Designing a nanobody against nitrite reductase

The target is nitrite reductase from Lysinibacillus xylanilyticus, possibly a single domain of it.

Target sequence: MDGRTALDTKKIDNNIKKLRMYPWFNELYDHKEHHRSFFANIKVRKYLESSLRVSRLLNNEREQKRFIRMLEEVAQVRNK

Starting nanobody, numbered sequentially along the chain: QVQLQESGGGLVQAGGSLRLSCAASGYTFSIYVMGWYRQAPGKEREFVAAISYLGSTKYADSVKGRFTISRDNAKNTVYLQMNSLKPEDTAVYYCAARSIGSPEFRYWGQGTQVTVSS

Modelled complex:
Amino acid sequence: MDGRTALDTKKIDNNIKKLRMYPWFNELYDHKEHHRSFFANIKVRKYLESSLRVSRLLNNEREQKRFIRMLEEVAQVRNK
Amino acid sequence: QVQLQESGGGLVQAGGSLRLSCAASGYTFSIYVMGWYRQAPGKEREFVAAISYLGSTKYADSVKGRFTISRDNAKNTVYLQMNSLKPEDTAVYYCAARSIGSPEFRYWGQGTQVTVSS
Repeated sequence: MDGRTALDTKKIDNNIKKLRMYPWFNELYDHKEHHRSFFANIKVRKYLESSLRVSRLLNNEREQKRFIRMLEEVAQVRNK
Repeated sequence: QVQLQESGGGLVQAGGSLRLSCAASGYTFSIYVMGWYRQAPGKEREFVAAISYLGSTKYADSVKGRFTISRDNAKNTVYLQMNSLKPEDTAVYYCAARSIGSPEFRYWGQGTQVTVSS
């Protein structure tokens, strides 16, 4: 569904691969309510395109909370 | 900083039940892994149960099927339901927390005594 050509798909996939080395992110990535958003949601994919945001996500609790809240919000919109 | 306060301990007969609560204060409860540990006199502190920020649970083999950990993020509280209690469960029970990015539990409560009589 989300086939926007402005996204650097390779960069996103590489960033996801890096993040999946961390157990908390891998749990989130494999979560049935959130997994689809990593492939189909433009907001989530634009976030993960940014290497700066990915780096902060690994080490900053405030950024982790913001990311998880974003995933919850996009999943809630999808399920309406 | 995360501060943890346990409650619900006490004296109970073997075969009985108790429910422990751990109230957390702090701004990031929802991204914390919460756990319960226990320490009997003369023994080292041992793992009892943990619950991930997404609700996935792990238990020590000695308590599987008898204890249930749960969390209520709206109330910043984690629970340990302890059923079919045995004298071997007698210990001080500690609530513990770690952020999802940390391998170690860094925040600990003061503990609550559970005593199971035969």

All structures and binding changes here are computed predictions, not laboratory measurements.

1. The first baseline is the starting binder, whose Tyr27 in CDR1 makes a backbone hydrogen bond to target Lys65, while its Gly101 in CDR3 only grazes target Trp24. Is the Y27D+G101M mutant predicted to bind less well? Result: No, it is predicted to bind better and becomes the baseline. Asp27 keeps the backbone bond and adds a salt bridge to target Arg62, while Met101 rests against target Tyr22, Trp24 and Leu58. Binder Thr28 also gains a hydrogen bond to target Glu61, and binder Ile31 reaches target Gln64. Charge pairing and added nonpolar contact may both help, but this mutant cannot separate them.

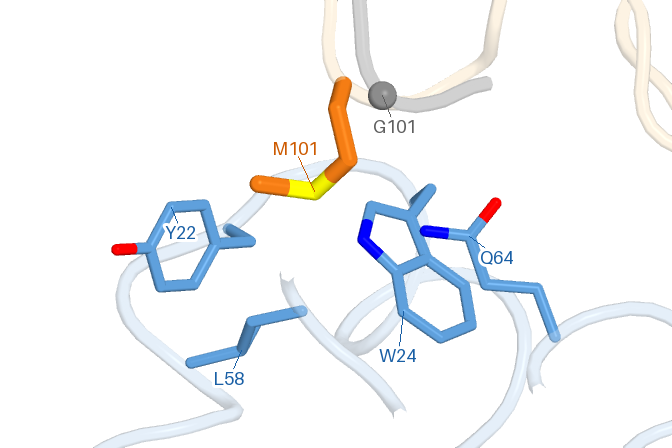
G101M is shown with the old residue in gray, the new side chain in orange, and target Tyr22, Trp24, Leu58 and Gln64 in blue. Here and below, any dashes link polar atoms that lie close in one sampled model; the text goes by what most predictions agree on, which may be fewer bonds.

2. Binder Tyr32 in CDR1 lies against target Glu61 and hydrogen-bonds to it. Would you keep Y32K or drop it? Result: Drop it; predicted binding suffers badly. The mutant cannot be placed reliably on the target. Although lysine could pair with glutamate, its flexible chain probably cannot replace the broad ring and positioned hydroxyl of tyrosine.

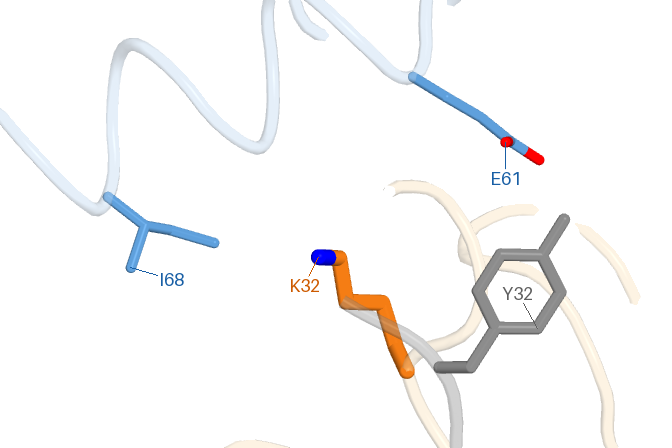
Y32K is overlaid on the baseline pose beside target Glu61 and Ile68.

3. Binder Ile31 in CDR1 touches Glu61, Gln64 and Lys65 on a target helix. Does I31V disrupt the modelled association? Result: No, it promotes association in the model, and Val31 joins the baseline. Valine touches the same residues, and binder Thr28 now meets target Arg62. Trimming a carbon while keeping the branch near the backbone may let the loop settle more comfortably.

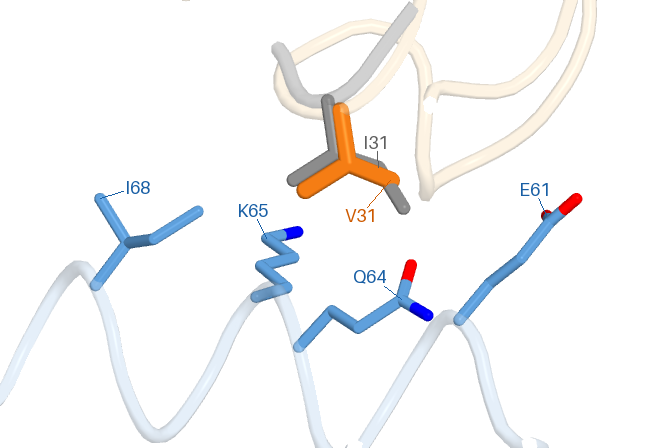
I31V is shown with target Glu61, Gln64, Lys65 and Ile68.

4. Binder Val31 sits against target Glu61, Gln64 and Lys65, and binder Ile100 in CDR3 against target Trp24 and Gln64. Is V31L+I100G expected to bind less well than the baseline? Result: Yes, expected binding is far weaker, and neither edit stays. No dependable binding arrangement emerges. Leucine may crowd CDR1, and glycine removes a nonpolar side chain from CDR3; either or both could be responsible.

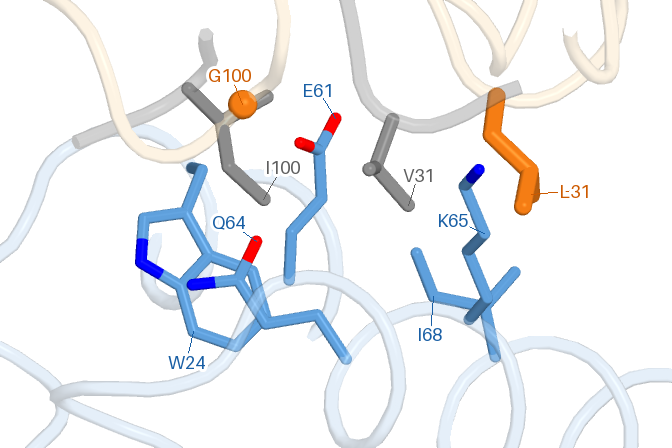
V31L+I100G is shown with target Trp24, Glu61, Gln64, Lys65 and Ile68.

5. Binder Ser99 in CDR3 makes only glancing contact with target Glu61. Would you keep S99Y or drop it? Result: Drop it; computed binding falls sharply. Tyr99 leans on target Glu61 and hydrogen-bonds to target Gln64. However, binder Asp27 trades its bonds to target Arg62 and Lys65 for a salt bridge to Lys65, and binder Thr28 loses its hydrogen bond to Glu61. The bulky ring seems to win local contacts by displacing CDR1.

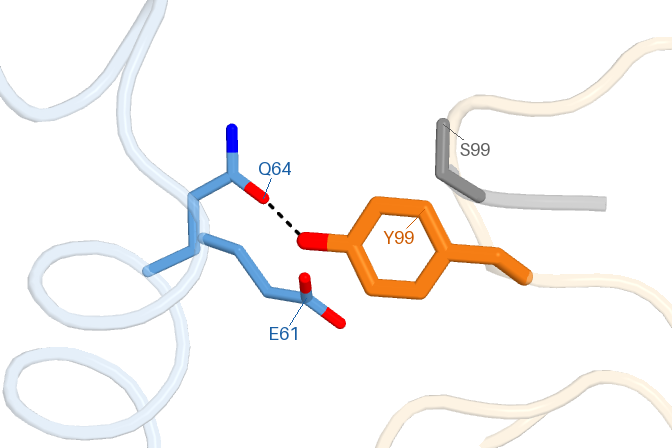
S99Y is shown beside target Glu61 and Gln64.

6. Binder Tyr53 in CDR2 nestles against target Trp24 and Ile68 and hydrogen-bonds to the Trp24 backbone. Does Y53G disrupt association? Result: Yes, predicted association is severely disrupted, so Tyr53 stays. The mutant's position on the target is uncertain. Glycine removes both ring and hydroxyl and makes the loop more flexible, probably costing it an anchor.

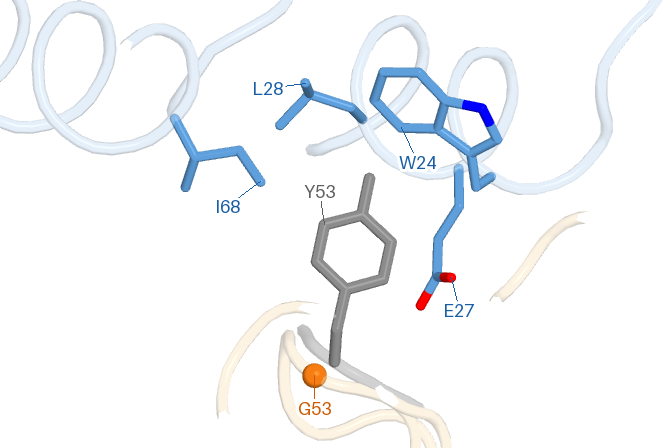
Y53G is overlaid on the baseline pose with target Trp24, Glu27, Leu28 and Ile68.

7. Binder Thr28 in CDR1 touches target Glu61 and Arg62, hydrogen-bonding to the former, while binder Tyr53 meets target Trp24 and Ile68. Is T28A+Y53D predicted to bind less well than the baseline? Result: Yes, predicted binding is much weaker, and both edits are discarded. No trustworthy complex emerges. Aspartate plausibly suits this nonpolar patch poorly, especially near target Glu27, though the alanine could share the blame.

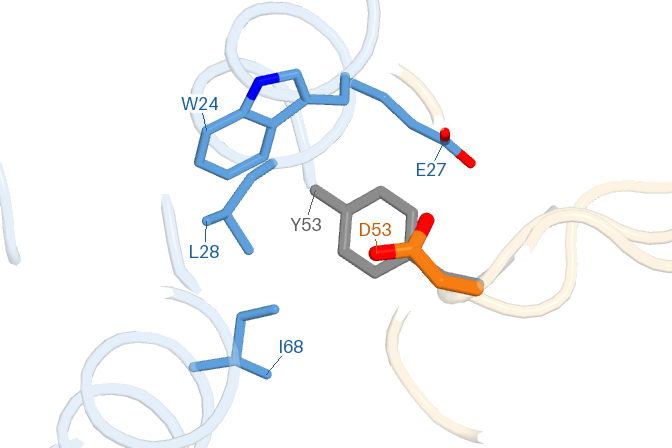
Y53D is overlaid on the baseline pose with target Trp24, Glu27, Leu28 and Ile68.

8. Binder Asp27 forms a salt bridge with target Arg62 and a backbone hydrogen bond to target Lys65. Would you keep D27Y, which restores the starting residue, or drop it? Result: Drop it; modelled binding suffers. Tyrosine rests against Arg62 but makes neither bond. Because only this position changes, the comparison suggests that Asp27 contributes in its own right, probably through its negative charge.

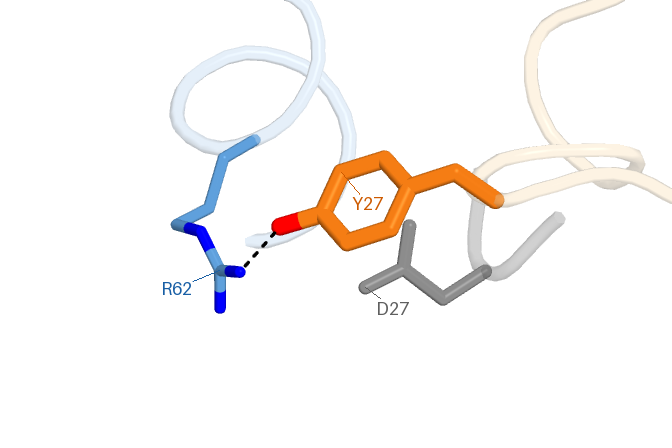
D27Y is shown beside target Arg62.

9. Binder Ile100 lies against target Trp24 and Gln64. Does I100L disrupt association? Result: No, predicted association improves, and Leu100 enters the baseline. Leucine keeps the same partners, while binder Val31 loses contact with target Glu61. The contacts do not explain the gain; moving the side chain's branch outward may simply fit the surface better.

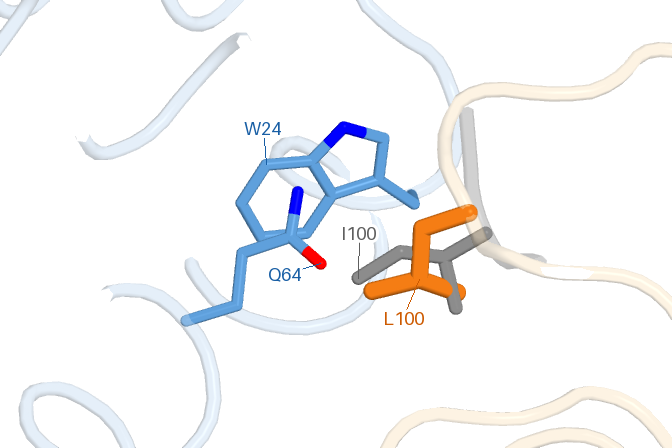
I100L is shown with target Trp24 and Gln64.

10. Binder Leu100 now occupies that spot by target Trp24 and Gln64. Is L100H expected to bind less well than the baseline? Result: Yes, expected binding drops steeply, so leucine stays. The mutant has no reliable placement. Histidine's flat, polar ring is probably a poor substitute for a branched hydrocarbon here, even beside an aromatic partner.

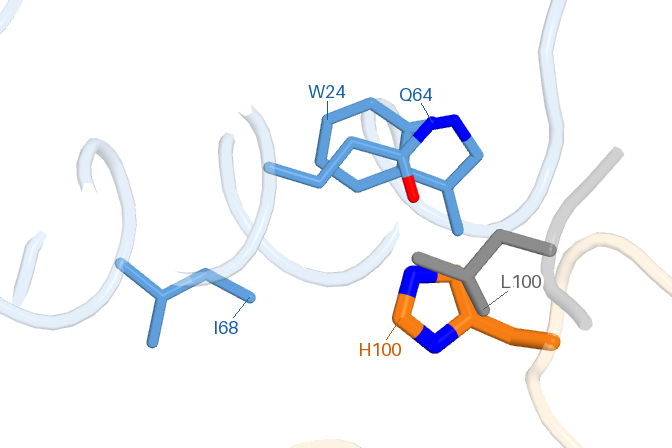
L100H is shown with target Trp24, Gln64 and Ile68.

11. In the binder's CDR2, Ser52 hydrogen-bonds to target Glu27, and Leu54 touches target Glu27, Leu28 and His31. Would you keep S52M+L54S or drop it? Result: Drop it; predicted binding suffers greatly. The complex is too uncertain to assign contacts. Methionine lacks serine's hydroxyl, and serine lacks leucine's nonpolar bulk, so reversing the polar and nonpolar pattern may spoil either site or both.

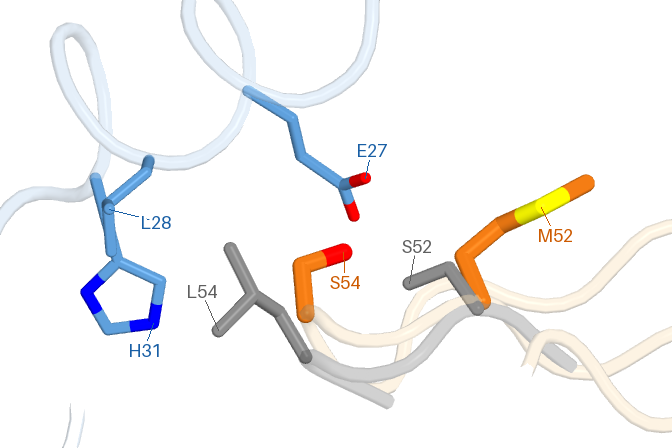
S52M+L54S is overlaid on the baseline pose with target Glu27, Leu28 and His31.

12. Binder Val31 touches target Gln64 and Lys65, and binder Ser52 bonds to target Glu27. Does V31A+S52K disrupt association? Result: Yes, computed association is strongly disrupted, and the baseline stands. No convincing arrangement is found. Alanine may leave a gap, and lysine may be too long for serine's place despite the nearby negative charge, but their effects cannot be told apart.

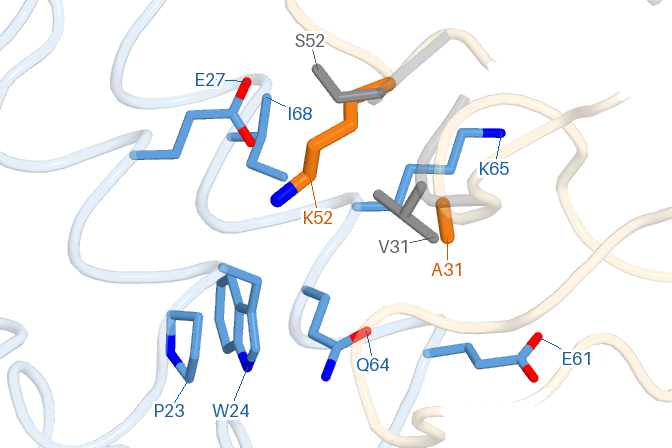
V31A+S52K is overlaid on the baseline pose with target residues including Glu27, Gln64 and Lys65.

13. Binder Thr28 hydrogen-bonds to target Glu61 and lies against both it and target Arg62. Is T28K predicted to bind less well than the baseline? Result: Yes, predicted binding weakens, so threonine stays. Lys28 still touches Glu61 but forms no salt bridge, and both the hydrogen bond and the Arg62 contact disappear. A long, positive side chain may sit poorly beside that arginine.

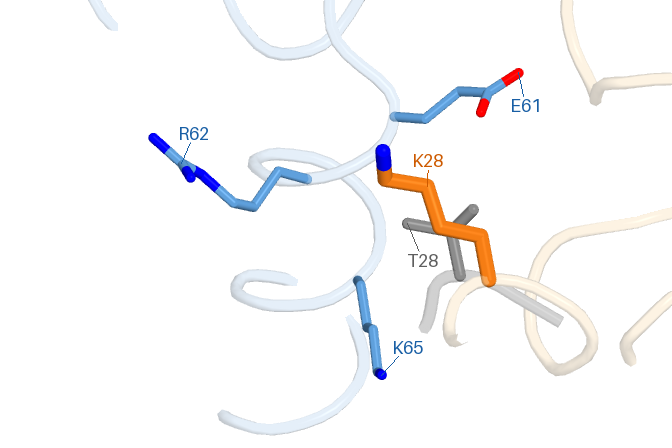
T28K is shown with target Glu61, Arg62 and Lys65.

14. Binder Thr28 again starts against target Glu61 and Arg62, with its hydrogen bond to Glu61. Would you keep T28V or drop it? Result: Either way; predicted binding hardly shifts, and the baseline retains threonine. Valine loses the hydrogen bond but touches both residues, and binder Met101 gains contact with Glu61. Since valine resembles threonine in shape, a compact fit may matter more here than the hydroxyl.

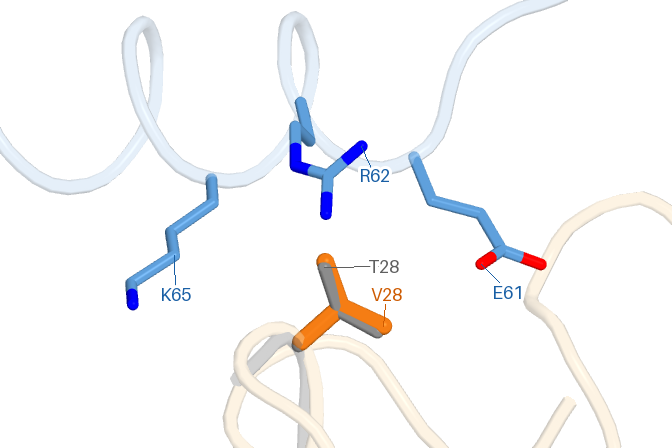
T28V is shown with target Glu61, Arg62 and Lys65.

15. Binder Asp27 bonds to target Arg62 and Lys65, while binder Leu100 rests on target Trp24 and Gln64. Does D27H+L100A disrupt association? Result: Yes, modelled association is badly disrupted, and neither edit is kept. How the mutant would sit is unclear. Losing the negative charge and shrinking the nonpolar side chain could each hurt, in unknown proportions.

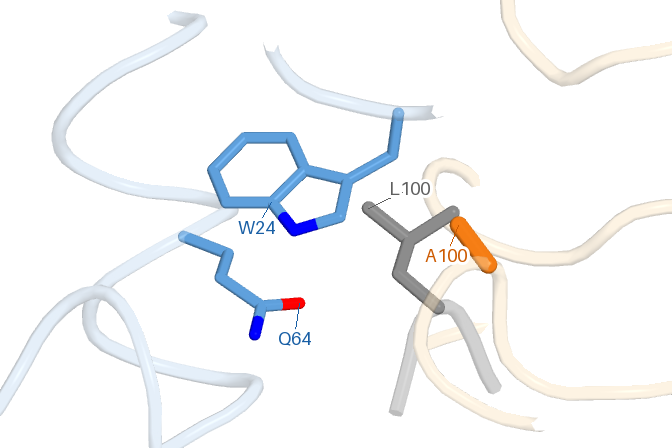
L100A is shown with target Trp24 and Gln64.

16. Binder Leu100 offers a nonpolar surface to target Trp24 and Gln64. Is L100Q expected to bind less well than the baseline? Result: Yes, expected binding is far poorer, so leucine remains. No dependable complex is predicted. Glutamine is roughly leucine's size but polar, which suggests, as histidine does, that this spot needs hydrophobic character as well as bulk.

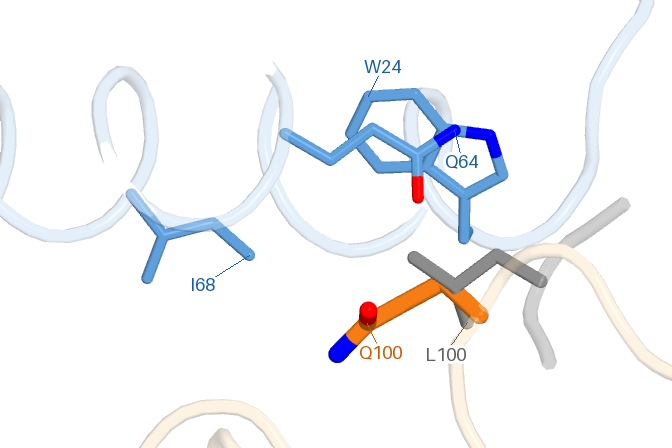
L100Q is shown with target Trp24, Gln64 and Ile68.

17. In the binder's CDR1, Ser30 just brushes target Lys65, and Tyr32 touches and hydrogen-bonds to target Glu61. Would you keep S30A+Y32F or drop it? Result: Drop it; computed binding suffers. Ala30 has no consistent target contact, and Phe32 lies against Glu61 without the hydrogen bond, while binder Ser99 also settles against Glu61. The missing tyrosine hydroxyl is a plausible cause, though an effect of S30A cannot be excluded.

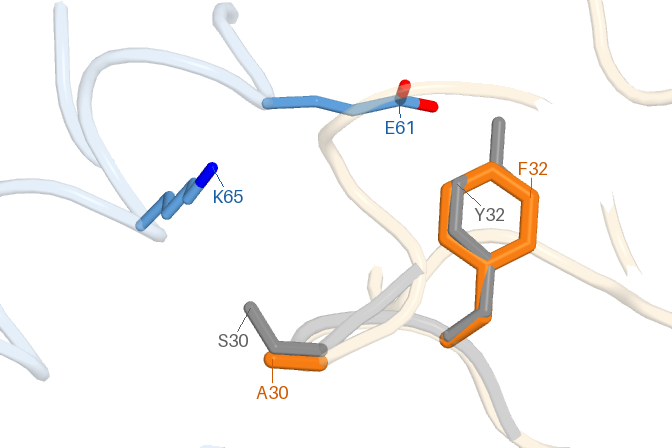
S30A+Y32F is shown with target Glu61 and Lys65.

The best design carries Y27D+I31V+I100L+G101M. It is predicted to bind far better than the starting nanobody, and its interface is modelled with confidence.

Final sequence: QVQLQESGGGLVQAGGSLRLSCAASGDTFSVYVMGWYRQAPGKEREFVAAISYLGSTKYADSVKGRFTISRDNAKNTVYLQMNSLKPEDTAVYYCAARSLMSPEFRYWGQGTQVTVSS

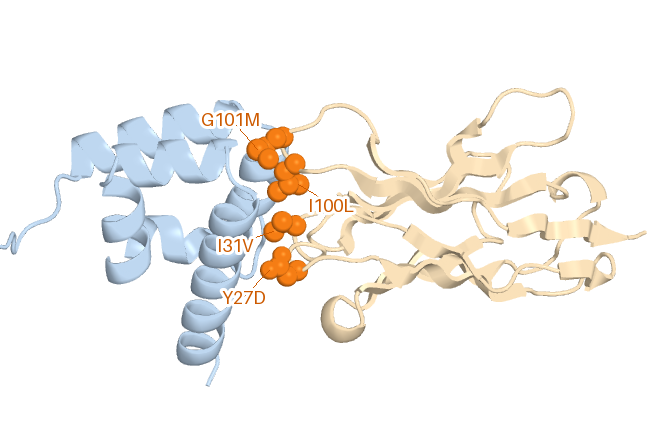
The whole final complex is shown with the target in pale blue, the binder in pale orange, and side chains that differ from the start as orange spheres.

Against this target, the predictions favor a binder that uses all three CDRs on a mostly helical surface. In CDR1, they favor aspartate at 27 to pair with target Arg62, compact threonine or valine at 28, valine at 31 against target Gln64 and Lys65, and tyrosine at 32 to hydrogen-bond with target Glu61.

In CDR2, they favor Tyr53 against target Trp24 and Ile68. The binder's small, polar Ser52 and nonpolar Leu54 also look worth preserving around target Glu27, although that evidence comes only from paired edits. In CDR3, they favor a branched hydrophobic residue at 100, preferably leucine, against target Trp24 and Gln64. Binder Met101 touches target Leu58 in the final model, but its separate contribution is untested.

The predictions argue against a bulky ring at binder position 99, polar residues at 100, loss of the ring at 53, and lysine at 28 or 32. A nearby target glutamate is not enough reason to add a positive charge, since the side chain apparently must also fit the space.